# Recognition of a phage protein by a helical minibinder

The target was a phage protein, or possibly one domain of it.

Target sequence: MSYSTVVSVWPGEKSEELEELQNAYGSGPVIWNDMAVRYLGMARNSYTWEIDKVWPLPKRMDIPEHNRAVLAMTYDNMIVVREDYARAAQCIRQYLIDFPADERYVNHWPRIAEIFESNPESPAIGLWLTSVCENPFTGEWNEDADEYDQPDWSKYWNVFEWLDAGTSKGE

Its site combined a helical surface bearing Trp32, Thr48, Trp49, Ile51, Asp52 and Trp55 with loops around Asp76, Ser131 to Glu134, and Lys155 to Trp157. The binder was a 75-residue protein with three helices.

Starting binder sequence: SIREALKAAMEEIKEEVREEQREARKEGDHSPGSGGRQFKKFAEEALEAYEELKEELGEDISLEELAEIVLEVAF

This is the structural model for those sequences.
Amino acid sequence: MSYSTVVSVWPGEKSEELEELQNAYGSGPVIWNDMAVRYLGMARNSYTWEIDKVWPLPKRMDIPEHNRAVLAMTYDNMIVVREDYARAAQCIRQYLIDFPADERYVNHWPRIAEIFESNPESPAIGLWLTSVCENPFTGEWNEDADEYDQPDWSKYWNVFEWLDAGTSKGE
Amino acid sequence: SIREALKAAMEEIKEEVREEQREARKEGDHSPGSGGRQFKKFAEEALEAYEELKEELGEDISLEELAEIVLEVAF
């Protein structure tokens, strides 16, 4: 049984699993399929072989910002800072208008939006959506100590700052 | 069956890809979307494993079914 994990992050201190969402297909794959089909003309599940074409989409400016933001939130090392939780939820809600949920498939994005709307106390929230990647919020594996180090919090990316830099305010 | 052999091979590949990600992060690779490179590598090596197993076992599956197995292991 697979999971997607919403992670509460206290930079410089700790991270905690805020919620596990059963059936990981309901998180990242929803977005990656939708974006690949709509913006790249791919068939369903074809992103499996061409994820490198999907990943640049948050910087493609003909795509609405709310859809670029939701895709960017699926990246490792991305966080939403607490001052942006309401904006993140709004982006997810607008995404779901553009890409209505298909009742045949699990879709966790309404619940993820609800989590942001609840304004959790942590200074940041991140998503860990695939088991092929290490949990980005536990630090790097320390092979000599046989344990994870504390994360280097300077290595995380504020999703909305990253998107704004990509638009490069006139540059 | 080829499906069971594939899943076993893909679990080994997944652990190798995670280890490579950890080493890349130690070397300072924390760029946004770096996990996409890990997924791409996983899918490419899974396809290679499939081609070897197809030849060895004399069984094949569609690319659609292969993608479903890749996603099942990754997620």

All structures and changes in binding were computed, not measured. Each design was built on and compared with the best so far, the incumbent, and its substitutions were kept only if it took that place.

## The flanking helices and the Val132 loop

Changing arginine 18 to glutamate appeared detrimental to predicted binding. In the binder's first helix, Arg18 had formed a salt bridge with the target's Glu134 and hydrogen bonds to the backbone of Ser131 and Cys133. Glutamate lost these and set like charges together, a probable source of the penalty.

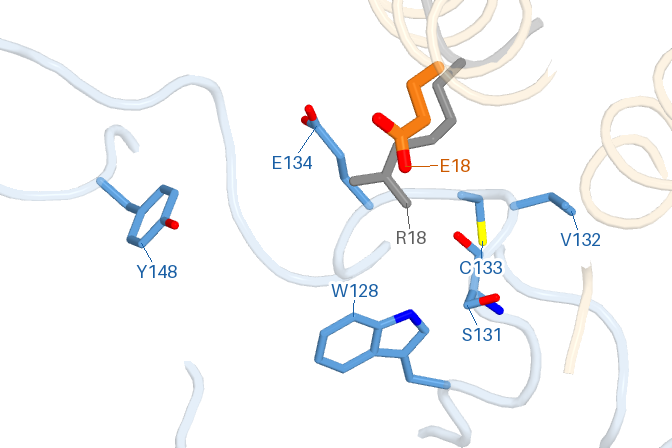
Arginine 18 to glutamate beside target Ser131 to Glu134, with the old side chain gray, the new one orange and the target's residues blue. Throughout, dashed lines are the polar contacts of just the one model drawn; only those that persist from model to model count as bonds in the text.

The next design combined arginine 18 to tyrosine, lysine 26 to arginine and phenylalanine 75 to tyrosine, and predicted binding worsened. The binder's Arg26 gained a salt bridge to target Glu140, but Tyr18 could not replace the one to Glu134. At the binder's C-terminus, Tyr75 kept most of the phenylalanine's packing but lost target Leu129.

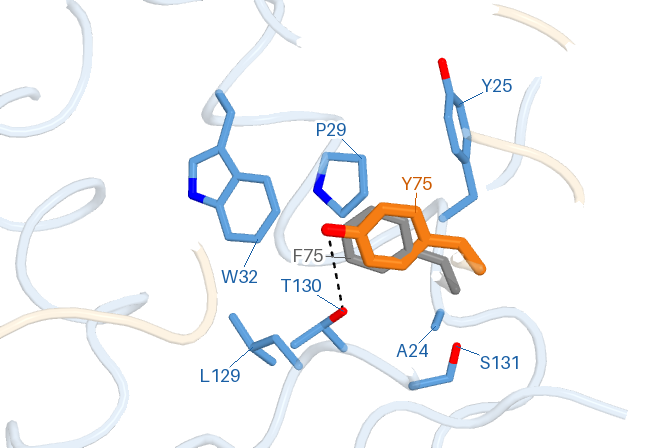
Phenylalanine 75 to tyrosine among target Ala24, Pro29, Trp32, Leu129 and Thr130.

The variant with arginine 22 to glutamine, phenylalanine 42 to asparagine and leucine 71 to tyrosine showed reduced binding in the model. Position 22 gave up its salt bridge to target Glu134, and position 42, in the second helix, its packing against Val132. These losses may have outweighed new hydrogen bonds from the binder's Tyr71 to target Asn45 and Tyr47.

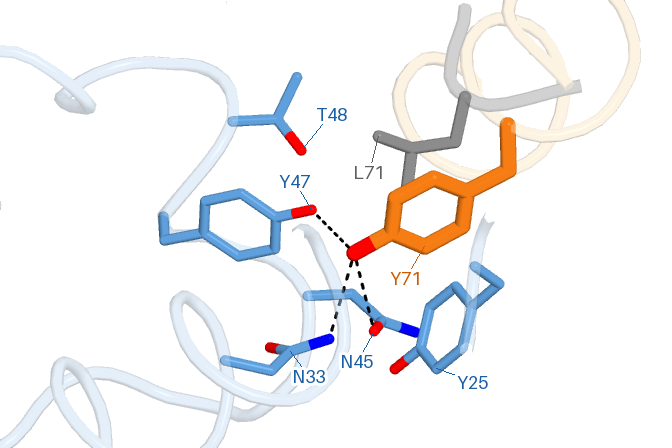
Leucine 71 to tyrosine near target Tyr25, Asn45 and Tyr47.

## The binder's loop and the start of its second helix

Changing glycine 33 to aspartate appeared beneficial to predicted binding, and this design became the incumbent. A backbone hydrogen bond to target Trp55 gave way to side-chain packing on the same residue, which hardly explained the gain. Aspartate often stabilizes the first turn of a helix and may have done so here.

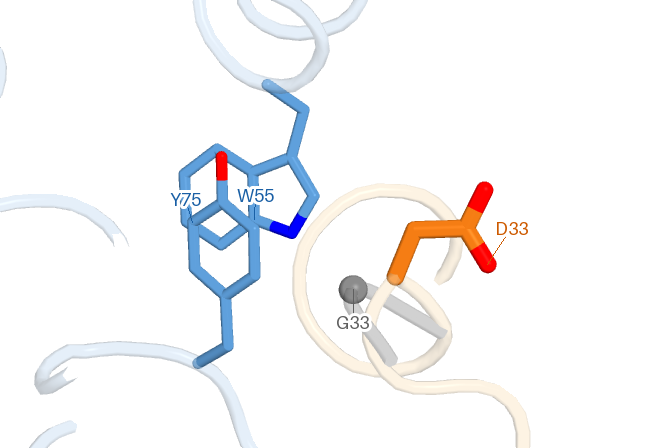
Glycine 33 to aspartate near target Trp55 and Tyr75.

With histidine 30 to tyrosine, glycine 35 to leucine and leucine 47 to lysine, computed binding improved, and all three were carried forward. The binder's Tyr30 kept the histidine's contacts, added packing on target Asp152 and Tyr156, and hydrogen-bonded to the Asp152 backbone. Leu35 filled space among target Trp32, Trp55, Asp76, Thr130 and Cys133, which glycine had left nearly untouched. The binder's Lys47 settled against target Trp49. Fuller packing was a plausible cause, though no one substitution could be credited.

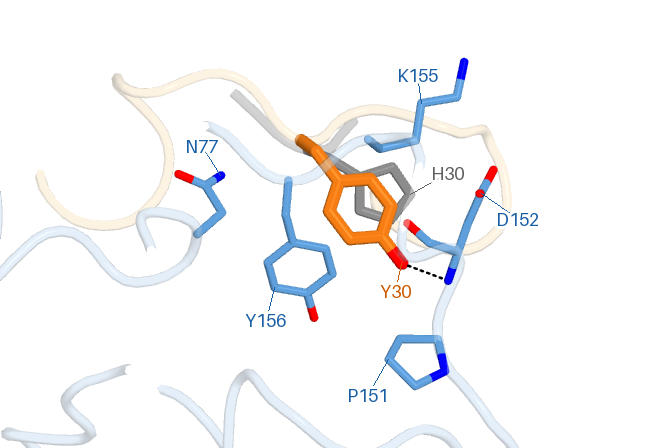
Histidine 30 to tyrosine beside target Asn77, Asp152, Lys155 and Tyr156.

## Around the target's Cys133 and Trp55

The glutamine 21 to leucine variant showed reduced predicted binding. The binder's glutamine had hydrogen-bonded to target Asp76 and the Glu134 backbone while resting on Cys133. Leucine has no side-chain donor or acceptor and only grazed the surface, suggesting that this spot suited a polar group.

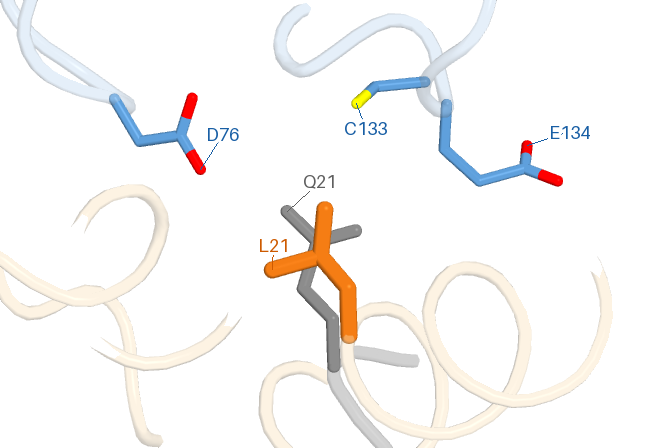
Glutamine 21 to leucine near target Asp76, Cys133 and Glu134.

Together, glutamine 38 to leucine and phenylalanine 42 to serine appeared highly detrimental to modelled binding. The binder's Gln38 had hydrogen-bonded to the backbone of target Val132 and packed on Cys133, while Phe42 covered the Val132 side chain. Neither replacement held a steady contact, so the second helix probably lost much of its grip on this loop.

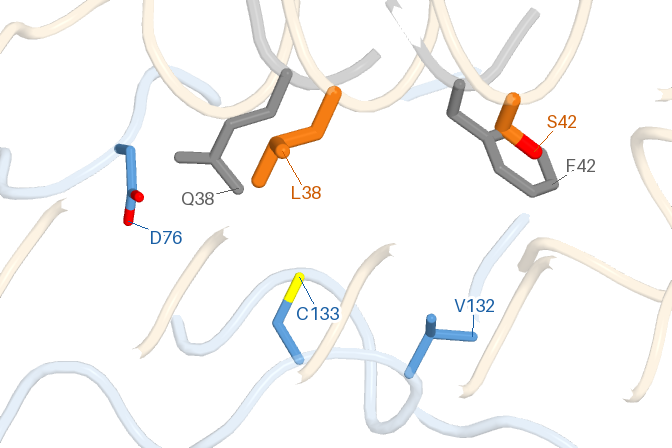
Glutamine 38 to leucine and phenylalanine 42 to serine near target Val132 and Cys133.

When glycine 36 was changed to isoleucine, predicted binding worsened. The new side chain packed on target Ile51 and Trp55, but the binder's Lys14 and Gln21 lost hydrogen bonds to target Ser131 and Asp76. Added bulk may have shifted the binder on the site.

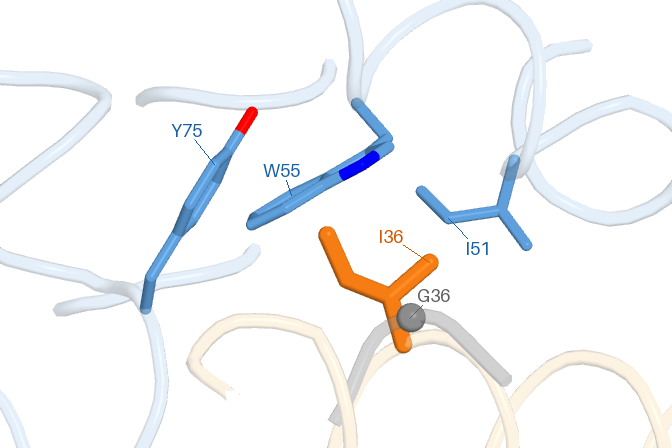
Glycine 36 to isoleucine beside target Ile51, Trp55 and Tyr75.

## The Tyr156 loop and the second helix

The design with tyrosine 30 to histidine, leucine 35 to glycine and glutamine 38 to methionine showed reduced computed binding. The two reversions surrendered the packing on target Asp152 and Tyr156 and around Trp55. Methionine, like leucine before it, could not reproduce the glutamine's hydrogen bond to the target's Val132 backbone.

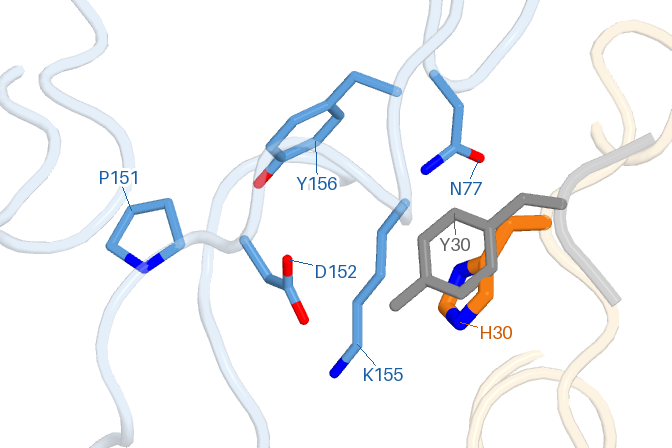
Tyrosine 30 to histidine near target Asn77, Asp152, Lys155 and Tyr156.

Pairing tyrosine 30 to methionine with phenylalanine 42 to leucine appeared very detrimental to predicted binding. The binder's Met30 still lay on target Lys155 and Tyr156 but lost Asp152, and Leu42 scarcely reached target Val132. Hydrophobicity alone seemed a poor substitute for the reach of the aromatic side chains, though their roles were not separated.

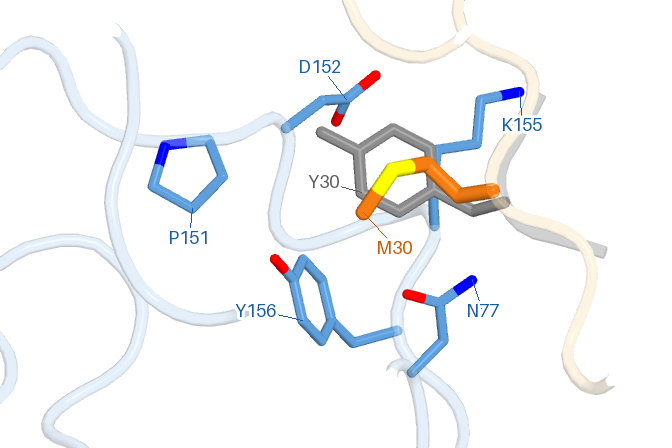
Tyrosine 30 to methionine beside target Asp152, Lys155 and Tyr156.

With lysine 40 to isoleucine and lysine 47 to glutamine, modelled binding worsened sharply. The binder's Ile40 packed on target Ile51 and Asp52 but forfeited the salt bridge to the latter, and Gln47 made no lasting contact with target Trp49. Lysine offers both a charge and a long aliphatic stem, and either may have mattered.

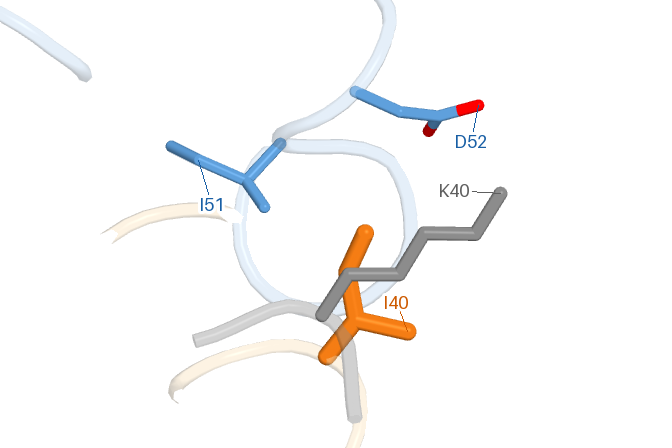
Lysine 40 to isoleucine near target Ile51 and Asp52.

The variant with glycine 36 to tryptophan and valine 70 to glutamine showed greatly reduced predicted binding. The indole reached target Trp32, Ile51, Val54, Trp55 and Tyr75, but the binder's neighbouring Leu35 came away from Trp55 and Thr130, again suggesting crowding. In the third helix, polar Gln70 largely lost the valine's packing on target Thr48 and Trp49.

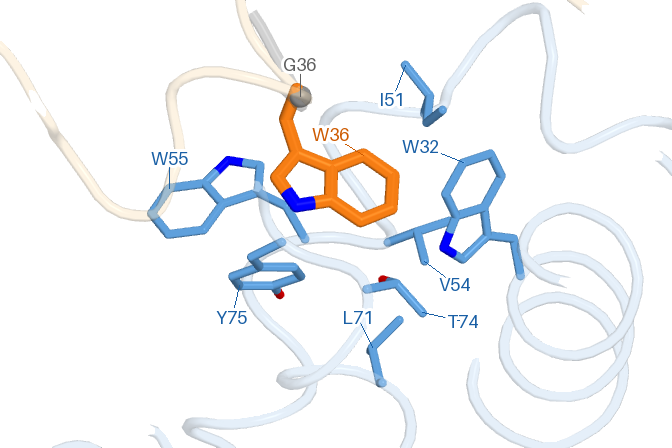
Glycine 36 to tryptophan among target Trp32, Ile51, Val54, Trp55 and Tyr75.

## The Asn77 loop and the Trp49 surface

Together, arginine 25 to leucine and serine 31 to lysine appeared strongly detrimental to computed binding. The binder's Arg25 had formed a salt bridge with target Asp76 and hydrogen bonds to Tyr156 and the Pro136 backbone. Its Ser31 had used its backbone to bond to target Asn77. Neither replacement engaged the target steadily, and dismantling this polar network probably explained the decline.

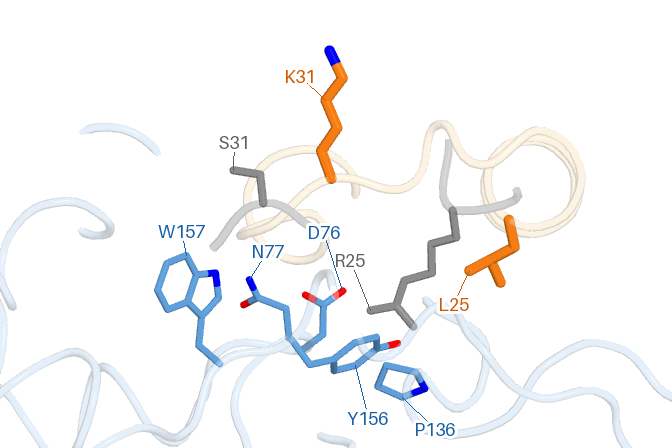
Arginine 25 to leucine and serine 31 to lysine near target Asp76, Asn77, Pro136 and Tyr156.

With valine 17 to isoleucine and alanine 67 to arginine, predicted binding improved, and both entered the incumbent. The binder's Ile17 packed on target Val132, which valine had only brushed. Arg67 kept the alanine's contacts with target Thr48 and Trp49 and extended to Asn45. Longer reach at either position may have helped, even though the binder's Glu15 now lay near the like charge of target Glu134.

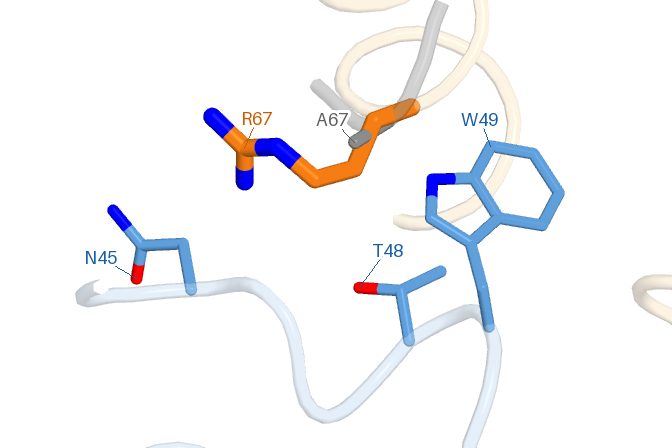
Alanine 67 to arginine beside target Asn45, Thr48 and Trp49.

The phenylalanine 39 to tryptophan variant showed essentially unchanged binding in the model and was not kept. The larger ring retained target Ile51 and Val132, added Trp32 and Tyr47, and traded packing on Thr48 for a hydrogen bond to its backbone. The extra contact brought no evident advantage.

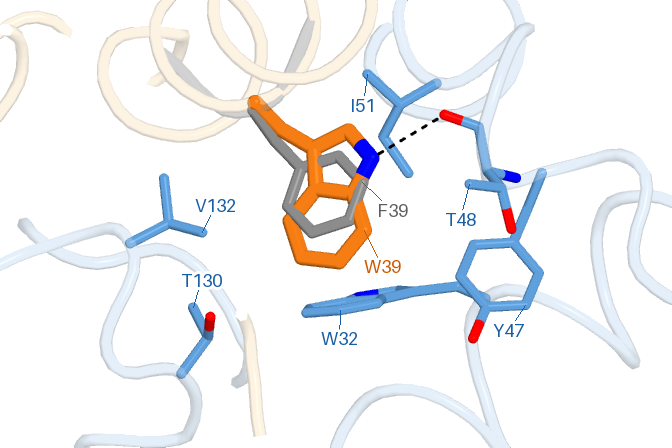
Phenylalanine 39 to tryptophan among target Trp32, Tyr47, Thr48, Ile51 and Val132.

Combining lysine 14 to arginine, tyrosine 30 to histidine and arginine 67 to alanine appeared highly detrimental to predicted binding. The binder's Arg14 matched the lysine's contacts with target Ser131 and Val132. His30, however, lost target Asp152 and Tyr156, and Ala67 lost Asn45, making the two reversions the likelier causes.

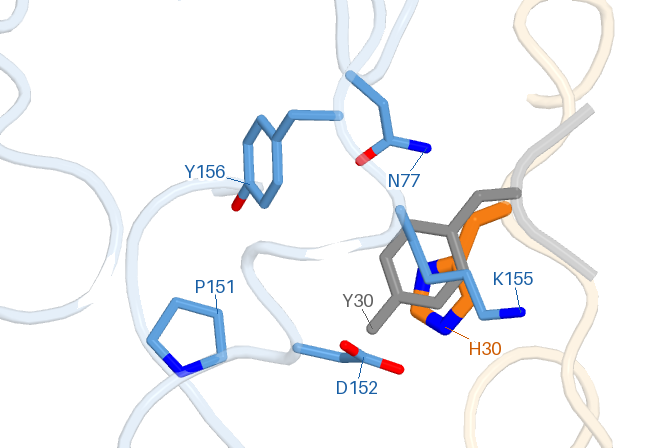
Tyrosine 30 to histidine beside target Asn77, Asp152, Lys155 and Tyr156.

## The interface as a whole

The best design carried Ile17, Tyr30, Asp33, Leu35, Lys47 and Arg67. It was predicted to bind far better than the starting design, through a confidently modelled interface.

Best binder sequence: SIREALKAAMEEIKEEIREEQREARKEGDYSPDSLGRQFKKFAEEAKEAYEELKEELGEDISLEELREIVLEVAF

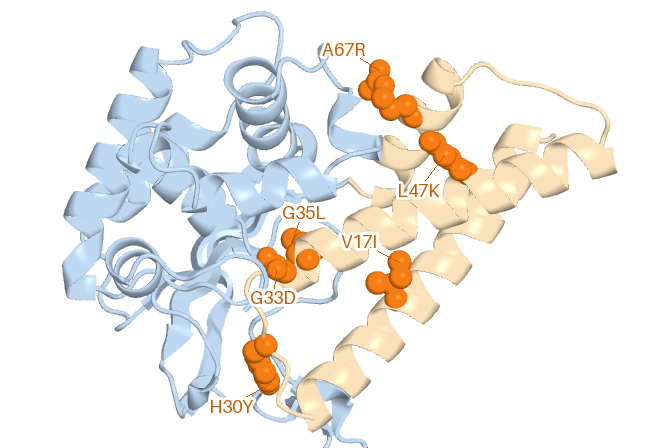
The final complex, with the target pale blue, the binder pale orange and side chains that differ from the start as orange spheres.

The predictions favored filling gaps while preserving polar partners, although most evidence came from combined substitutions. On the binder, they preferred tyrosine at 30 against the target's Tyr156 loop, aspartate at 33, leucine at 35 beside target Trp55, and isoleucine at 17 with phenylalanine at 42 over target Val132. Binder position 39 accepted either phenylalanine or tryptophan. The target's Trp49 surface suited the binder's Val70 and the long chains of Lys47 and Arg67, while the binder's Phe75 remained packed among target Pro29, Trp32 and Leu129.

Along the target's acidic and polar patches, the predictions favored arginine at binder positions 18, 22 and 25, lysine at 40, and glutamine at 21 and 38. They disfavored a negative charge facing target Glu134, hydrophobic replacements for these polar residues, smaller side chains at binder position 42, and bulk in place of the binder's Gly36.